The target was the KTSC domain-containing protein from Enterobacterales.

Target sequence: MEKYQNRGGNSGIVAFTTTEDSITVKFKDGWHYIYNSIRPGVTDVDHMIAMAKAGSGLHGYINRKIRNNHFHKFR

Starting nanobody (VHH), numbered sequentially along the chain: DVQLQESGGGSVQAGGSLTLSCTASGLIYGAYMFGWYRQAPGKERELIATIFVDGYEYYKDSVQGRFIITRDNTGDNTKSTVTLQMNRLKPEDTAVYYCNTSDVETGDRTWGQGTRVTVSS

Every structure, gain, loss and tie below was computed rather than measured.

The first step put arginine in place of Gly107 in the binder's CDR3. The starting design had no reliable pose on the target, so the glycine had no contacts to report. Against the starting design, the arginine likely lost on binding. Its pose was also uncertain, leaving no way to tell whether bulk, charge or lost flexibility was responsible.

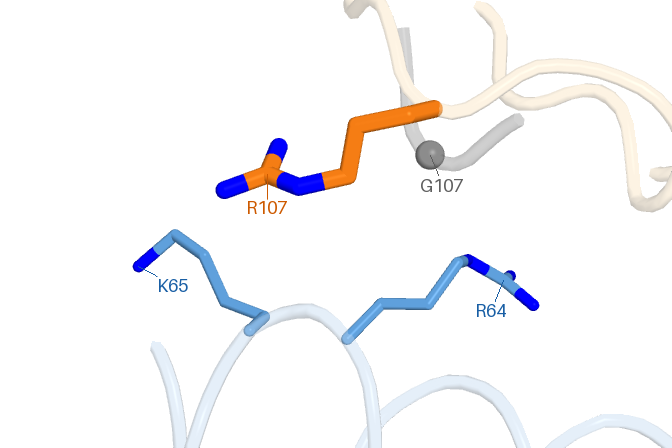
Arginine (orange, the new residue) in place of Gly107 (gray, the old), with target Arg64 and Lys65 (blue) and the old binder laid onto the new pose. In every panel, a dashed line is a polar contact in that particular model; only those that persist from model to model count as bonds in the text.

The next step tried glycine in place of Val104, another CDR3 residue with no assignable partners. With this change made, the starting design was predicted to remain the better binder. No dependable pose emerged. Removing a branched, nonpolar side chain may have cost packing or left the loop too floppy.

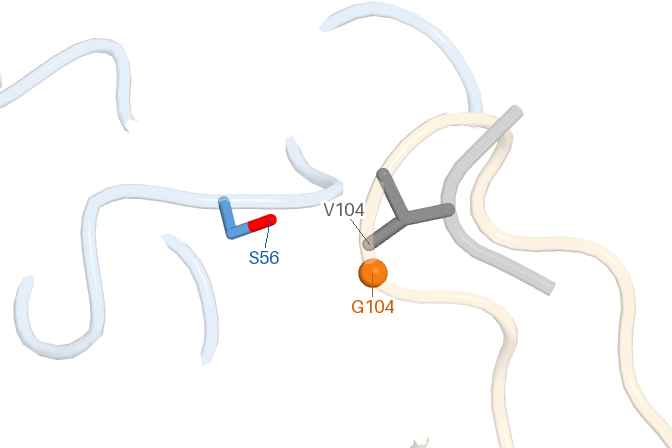
Glycine in place of Val104, with target Ser56 and the old binder overlaid on the new pose.

Then came lysine in place of Arg109 in CDR3, where the contacts were equally unknown. This change in the binder left predicted binding about as it was, and the arginine stayed. The pose remained unsettled, but the tie suggested that one long, positive side chain could stand in for another.

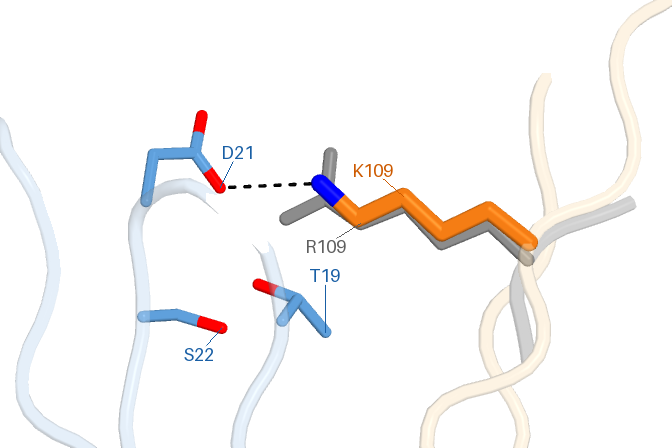
Lysine in place of Arg109, with target Thr19, Asp21 and Ser22.

Glutamate in place of Arg109 reversed the charge at the same position. Relative to the starting design, it made the nanobody a poorer predicted binder. There were no trustworthy contacts to inspect, though the contrast with lysine hinted that charge mattered.

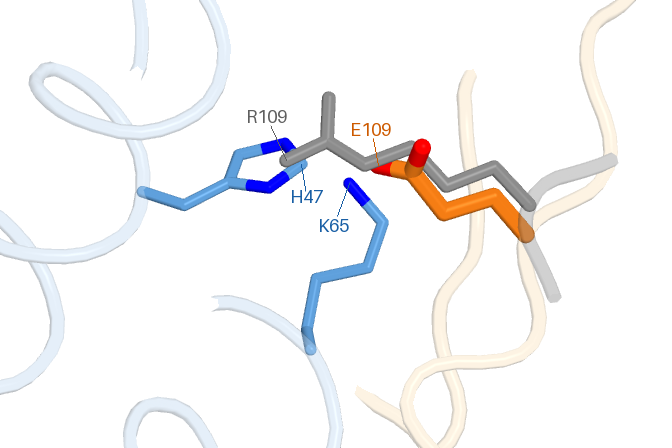
Glutamate in place of Arg109, with target His47 and Lys65 and the old binder overlaid on the new pose.

In CDR1, leucine went in place of Met33, which had no established contacts. The expected effect on affinity was detrimental. The binder still lacked a clear position on the target. Both residues are nonpolar, so the branched leucine perhaps fitted less well than the flexible methionine.

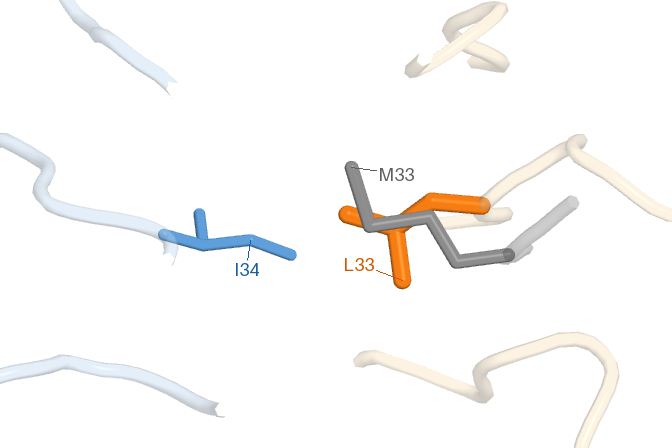
Leucine in place of Met33, with target Ile34.

Back in CDR3, tyrosine in place of Thr106 exchanged a small polar residue of unknown contacts for a large aromatic one. The short version was likely worse binding. No firm pose appeared to explain why.

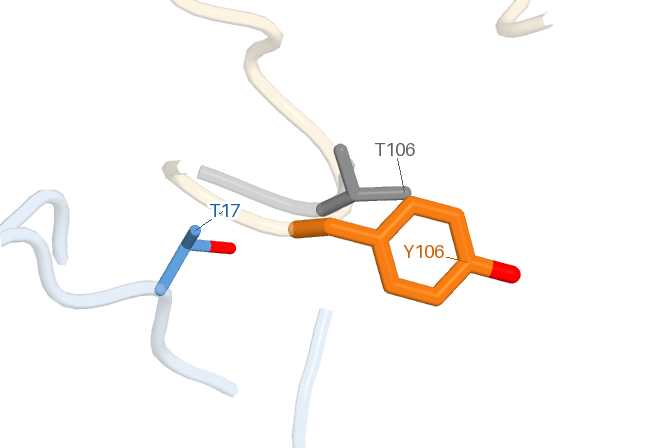
Tyrosine in place of Thr106, with target Thr17.

Serine in place of Gly107 added a small polar side chain to the same unplaced loop. Against the starting design, still the best design so far, serine likely lost on binding. Its contacts could not be assigned, but a loss with a small neutral residue suggested that arginine's size and charge had not been the whole problem.

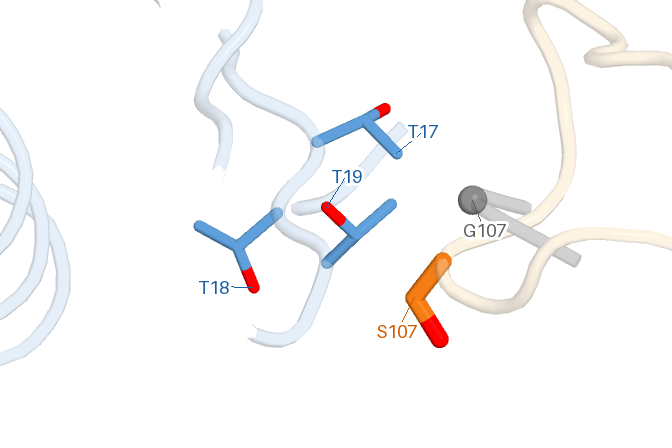
Serine in place of Gly107, with target Thr17, Thr18 and Thr19.

Aspartate in place of Gly107 brought a negative charge to that spot. With aspartate in, the starting design was again expected to be the better binder. The pose stayed doubtful. Since both charges had now lost, simple electrostatics seemed an unlikely explanation.

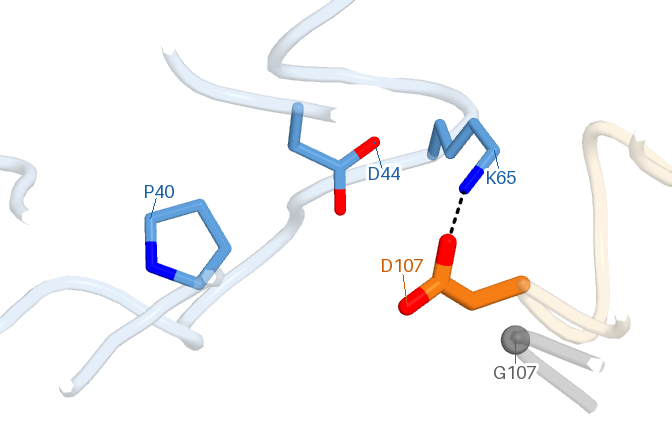
Aspartate in place of Gly107, with target Pro40, Asp44 and Lys65 and the old binder overlaid on the new pose.

The following step put aspartate in place of Arg109, whose partners were still undefined. This change weakened the binder's modelled binding. It yielded no credible pose, but it agreed with the glutamate result and pointed to a preference for positive over negative charge here.

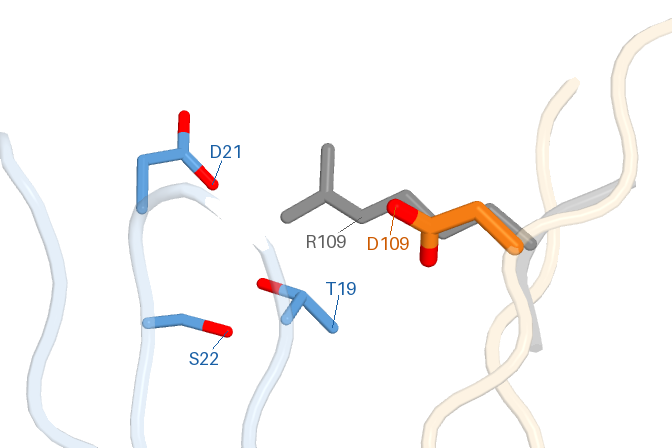
Aspartate in place of Arg109, with target Thr19, Asp21 and Ser22.

Threonine in place of Ala31 added a hydroxyl and a methyl group at a CDR1 position with no known partners. Relative to the starting design, it made a roughly equivalent predicted binder and was not kept. The placement remained uncertain, and the position seemed to tolerate a little extra bulk without profiting from it.

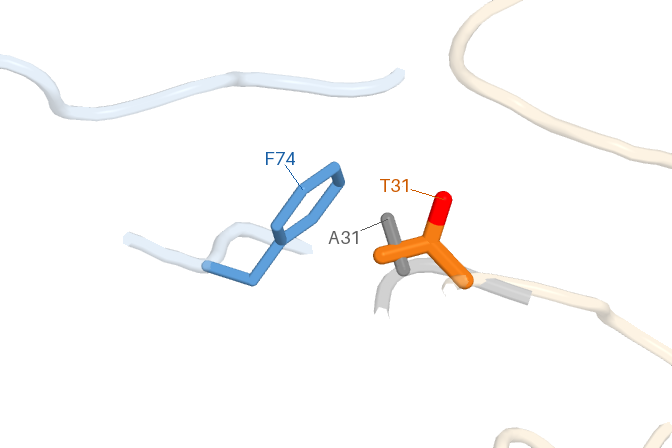
Threonine in place of Ala31, with target Phe74.

Next was tyrosine in place of Gly107, an aromatic ring where there had been neither a side chain nor a defined contact. The predicted effect on affinity was detrimental. The added surface brought no reliable pose, so contacts could not account for the loss.

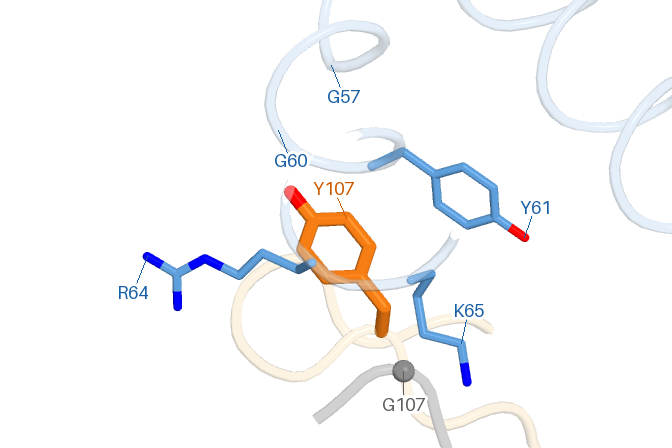
Tyrosine in place of Gly107, with target Gly57, Gly60, Tyr61, Arg64 and Lys65 and the old binder overlaid on the new pose.

Histidine in place of Gly107 offered a smaller, more polar ring at that site. In short, binding was likely worse, and the pose was again unresolved. Arginine, serine, aspartate, tyrosine and histidine had all lost here, which suggested that CDR3 needed a backbone shape or a tight space best suited to glycine.

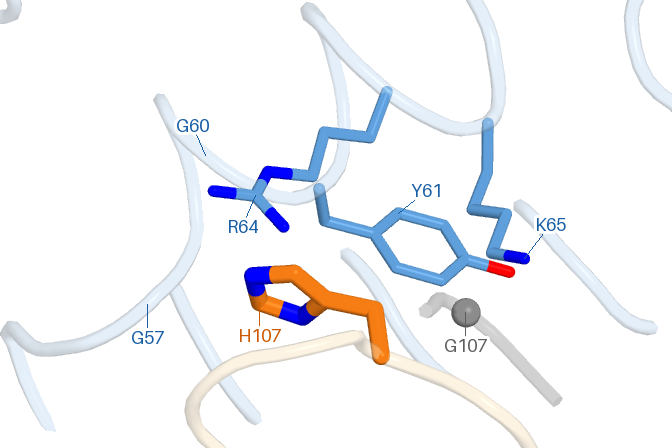
Histidine in place of Gly107, with target Gly57, Gly60, Tyr61, Arg64 and Lys65 and the old binder overlaid on the new pose.

In CDR2, phenylalanine in place of Tyr56 removed only a hydroxyl from a residue with no assignable contacts. Against the starting design, it likely won on binding by a wide margin, and it became the best design so far. The complex now had a well-defined pose, with binder Phe56 resting against Phe71 and His72 on a target strand. The hydroxyl may have crowded that patch or been costly to bury without a hydrogen-bond partner.

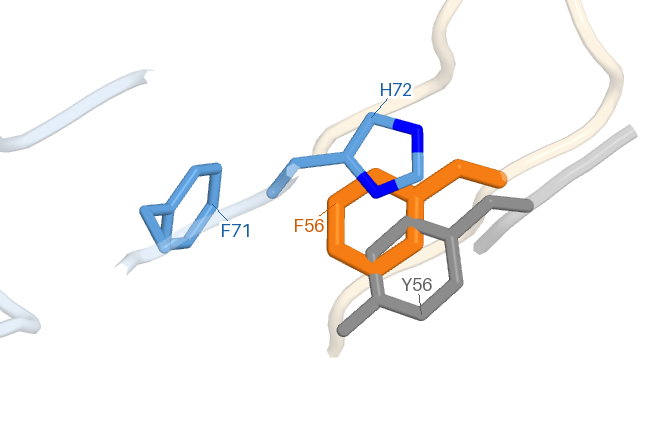
Phenylalanine in place of Tyr56, with target Phe71 and His72.

With Phe56 carried forward, asparagine went in place of Val104 in CDR3. The valine had nestled against target Ile34 and Phe74 and made a backbone hydrogen bond to target Thr24. With this change made, the best design so far was predicted to be much the better binder. The variant lost the defined pose. A polar amide probably suited that hydrophobic patch poorly, and the earlier glycine result also fitted a need for nonpolar bulk.

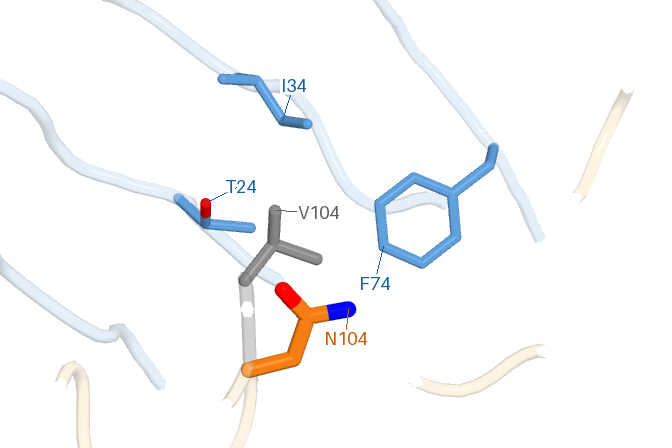
Asparagine in place of Val104, with target Thr24, Ile34 and Phe74.

Also on the Phe56 design, lysine in place of Ser102 changed a CDR3 residue that only grazed target Thr19. It sharply weakened predicted binding, so serine stayed. The binder could no longer be placed with confidence. So light a contact hardly explained so large a loss, but there may have been no room for a long, charged side chain.

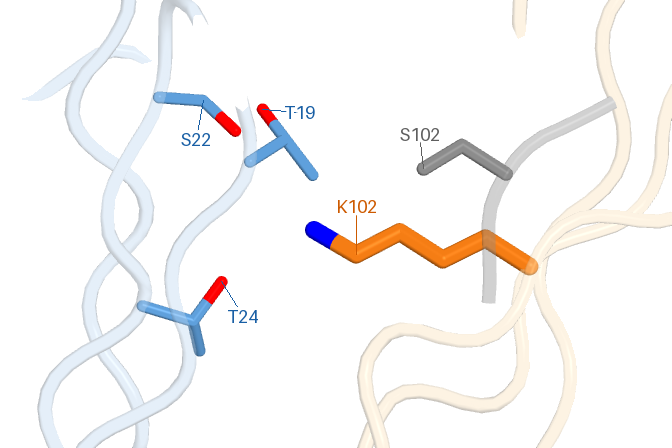
Lysine in place of Ser102, with target Thr19, Ser22 and Thr24.

Asparagine in place of Tyr58 took away a CDR2 ring that lay against target Ile38 and Phe71. Relative to the best design so far, it made a far better predicted binder, and it was kept alongside Phe56. Asn58 still touched target Phe71 but no longer Ile38. Elsewhere, binder Met33 gained packing against target Ile34, and binder Tyr37, in the framework, met target Asp21 and hydrogen-bonded to it. The bulky tyrosine had plausibly acted as a spacer, and a shorter residue let more of the nanobody settle in.

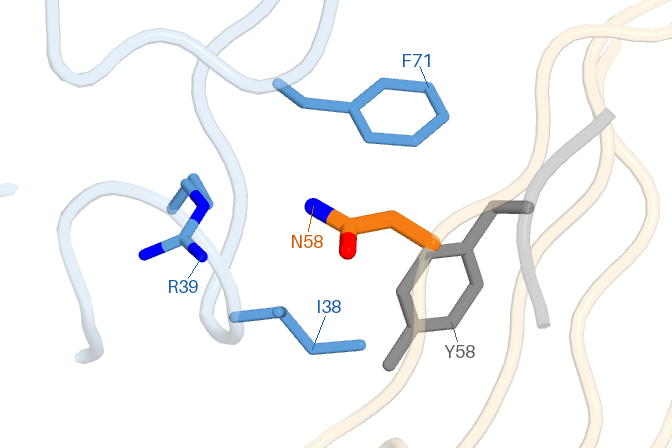
Asparagine in place of Tyr58, with target Ile38, Arg39 and Phe71.

On that design, alanine in place of Phe56 trimmed the CDR2 side chain touching target Phe71 and His72 to a methyl group. The expected effect on affinity was beneficial, and the change was kept. Ala56 retained both partners. Binder Asn58 now also reached target Ile38 and Arg39, while binder Glu105 formed a backbone-to-backbone hydrogen bond with target Met1. The ring was apparently dispensable, and a smaller residue may have allowed a closer fit, consistent with the progression from tyrosine to phenylalanine to alanine.

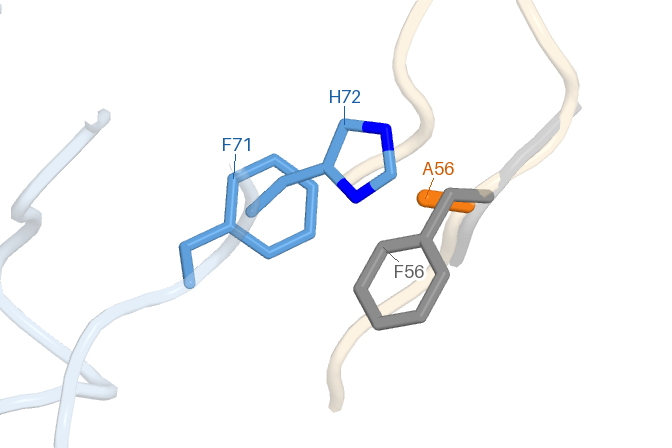
Alanine in place of Phe56, with target Phe71 and His72.

The best design overall carried alanine in place of Tyr56 and asparagine in place of Tyr58. It had a confidently modelled interface and was predicted to bind far better than the start.

Final sequence: DVQLQESGGGSVQAGGSLTLSCTASGLIYGAYMFGWYRQAPGKERELIATIFVDGAENYKDSVQGRFIITRDNTGDNTKSTVTLQMNRLKPEDTAVYYCNTSDVETGDRTWGQGTRVTVSS

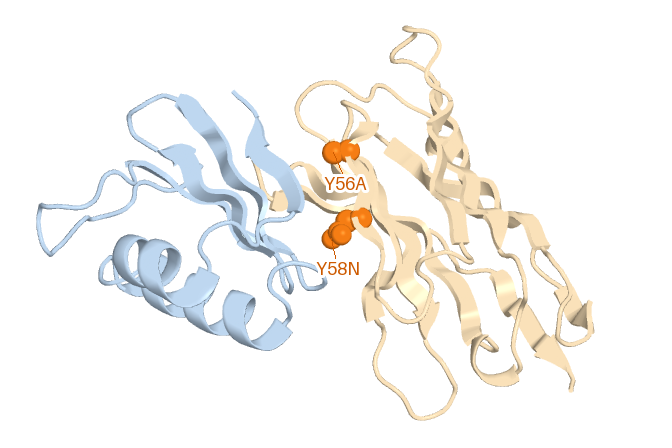
The whole final complex, with the target pale blue, the binder pale orange and the side chains that differ from the start as orange spheres.

Overall, the predictions favored a binder that fitted closely over the target's strand residues Ile34, Phe71, His72 and Phe74. Binder Phe52 spanned that patch, with binder Ala31, Met33, Thr50 and Val104 covering parts of it, and binder Asp54 hydrogen-bonded to target His72. The framework took part too, with binder Leu47 against target Asn36 and Ile38. Target Asp21 provided a polar anchor, making a hydrogen bond with binder Tyr37 and a salt bridge with binder Arg109. Binder positions 37, 47, 50, 52 and 54 were never varied, so their roles rested on the modelled contacts alone.

Among the binder positions tested, the predictions favored a small nonpolar residue at 56, a compact one such as asparagine at 58, and hydrophobic valine at 104. They strongly disfavored tyrosine at 56 or 58, lysine in place of Ser102 and asparagine at 104. On weaker evidence, gathered before there was a reliable pose, they also favored keeping Met33, Thr106, Gly107 and a positive charge at 109, where an acidic residue would be expected to repel target Asp21.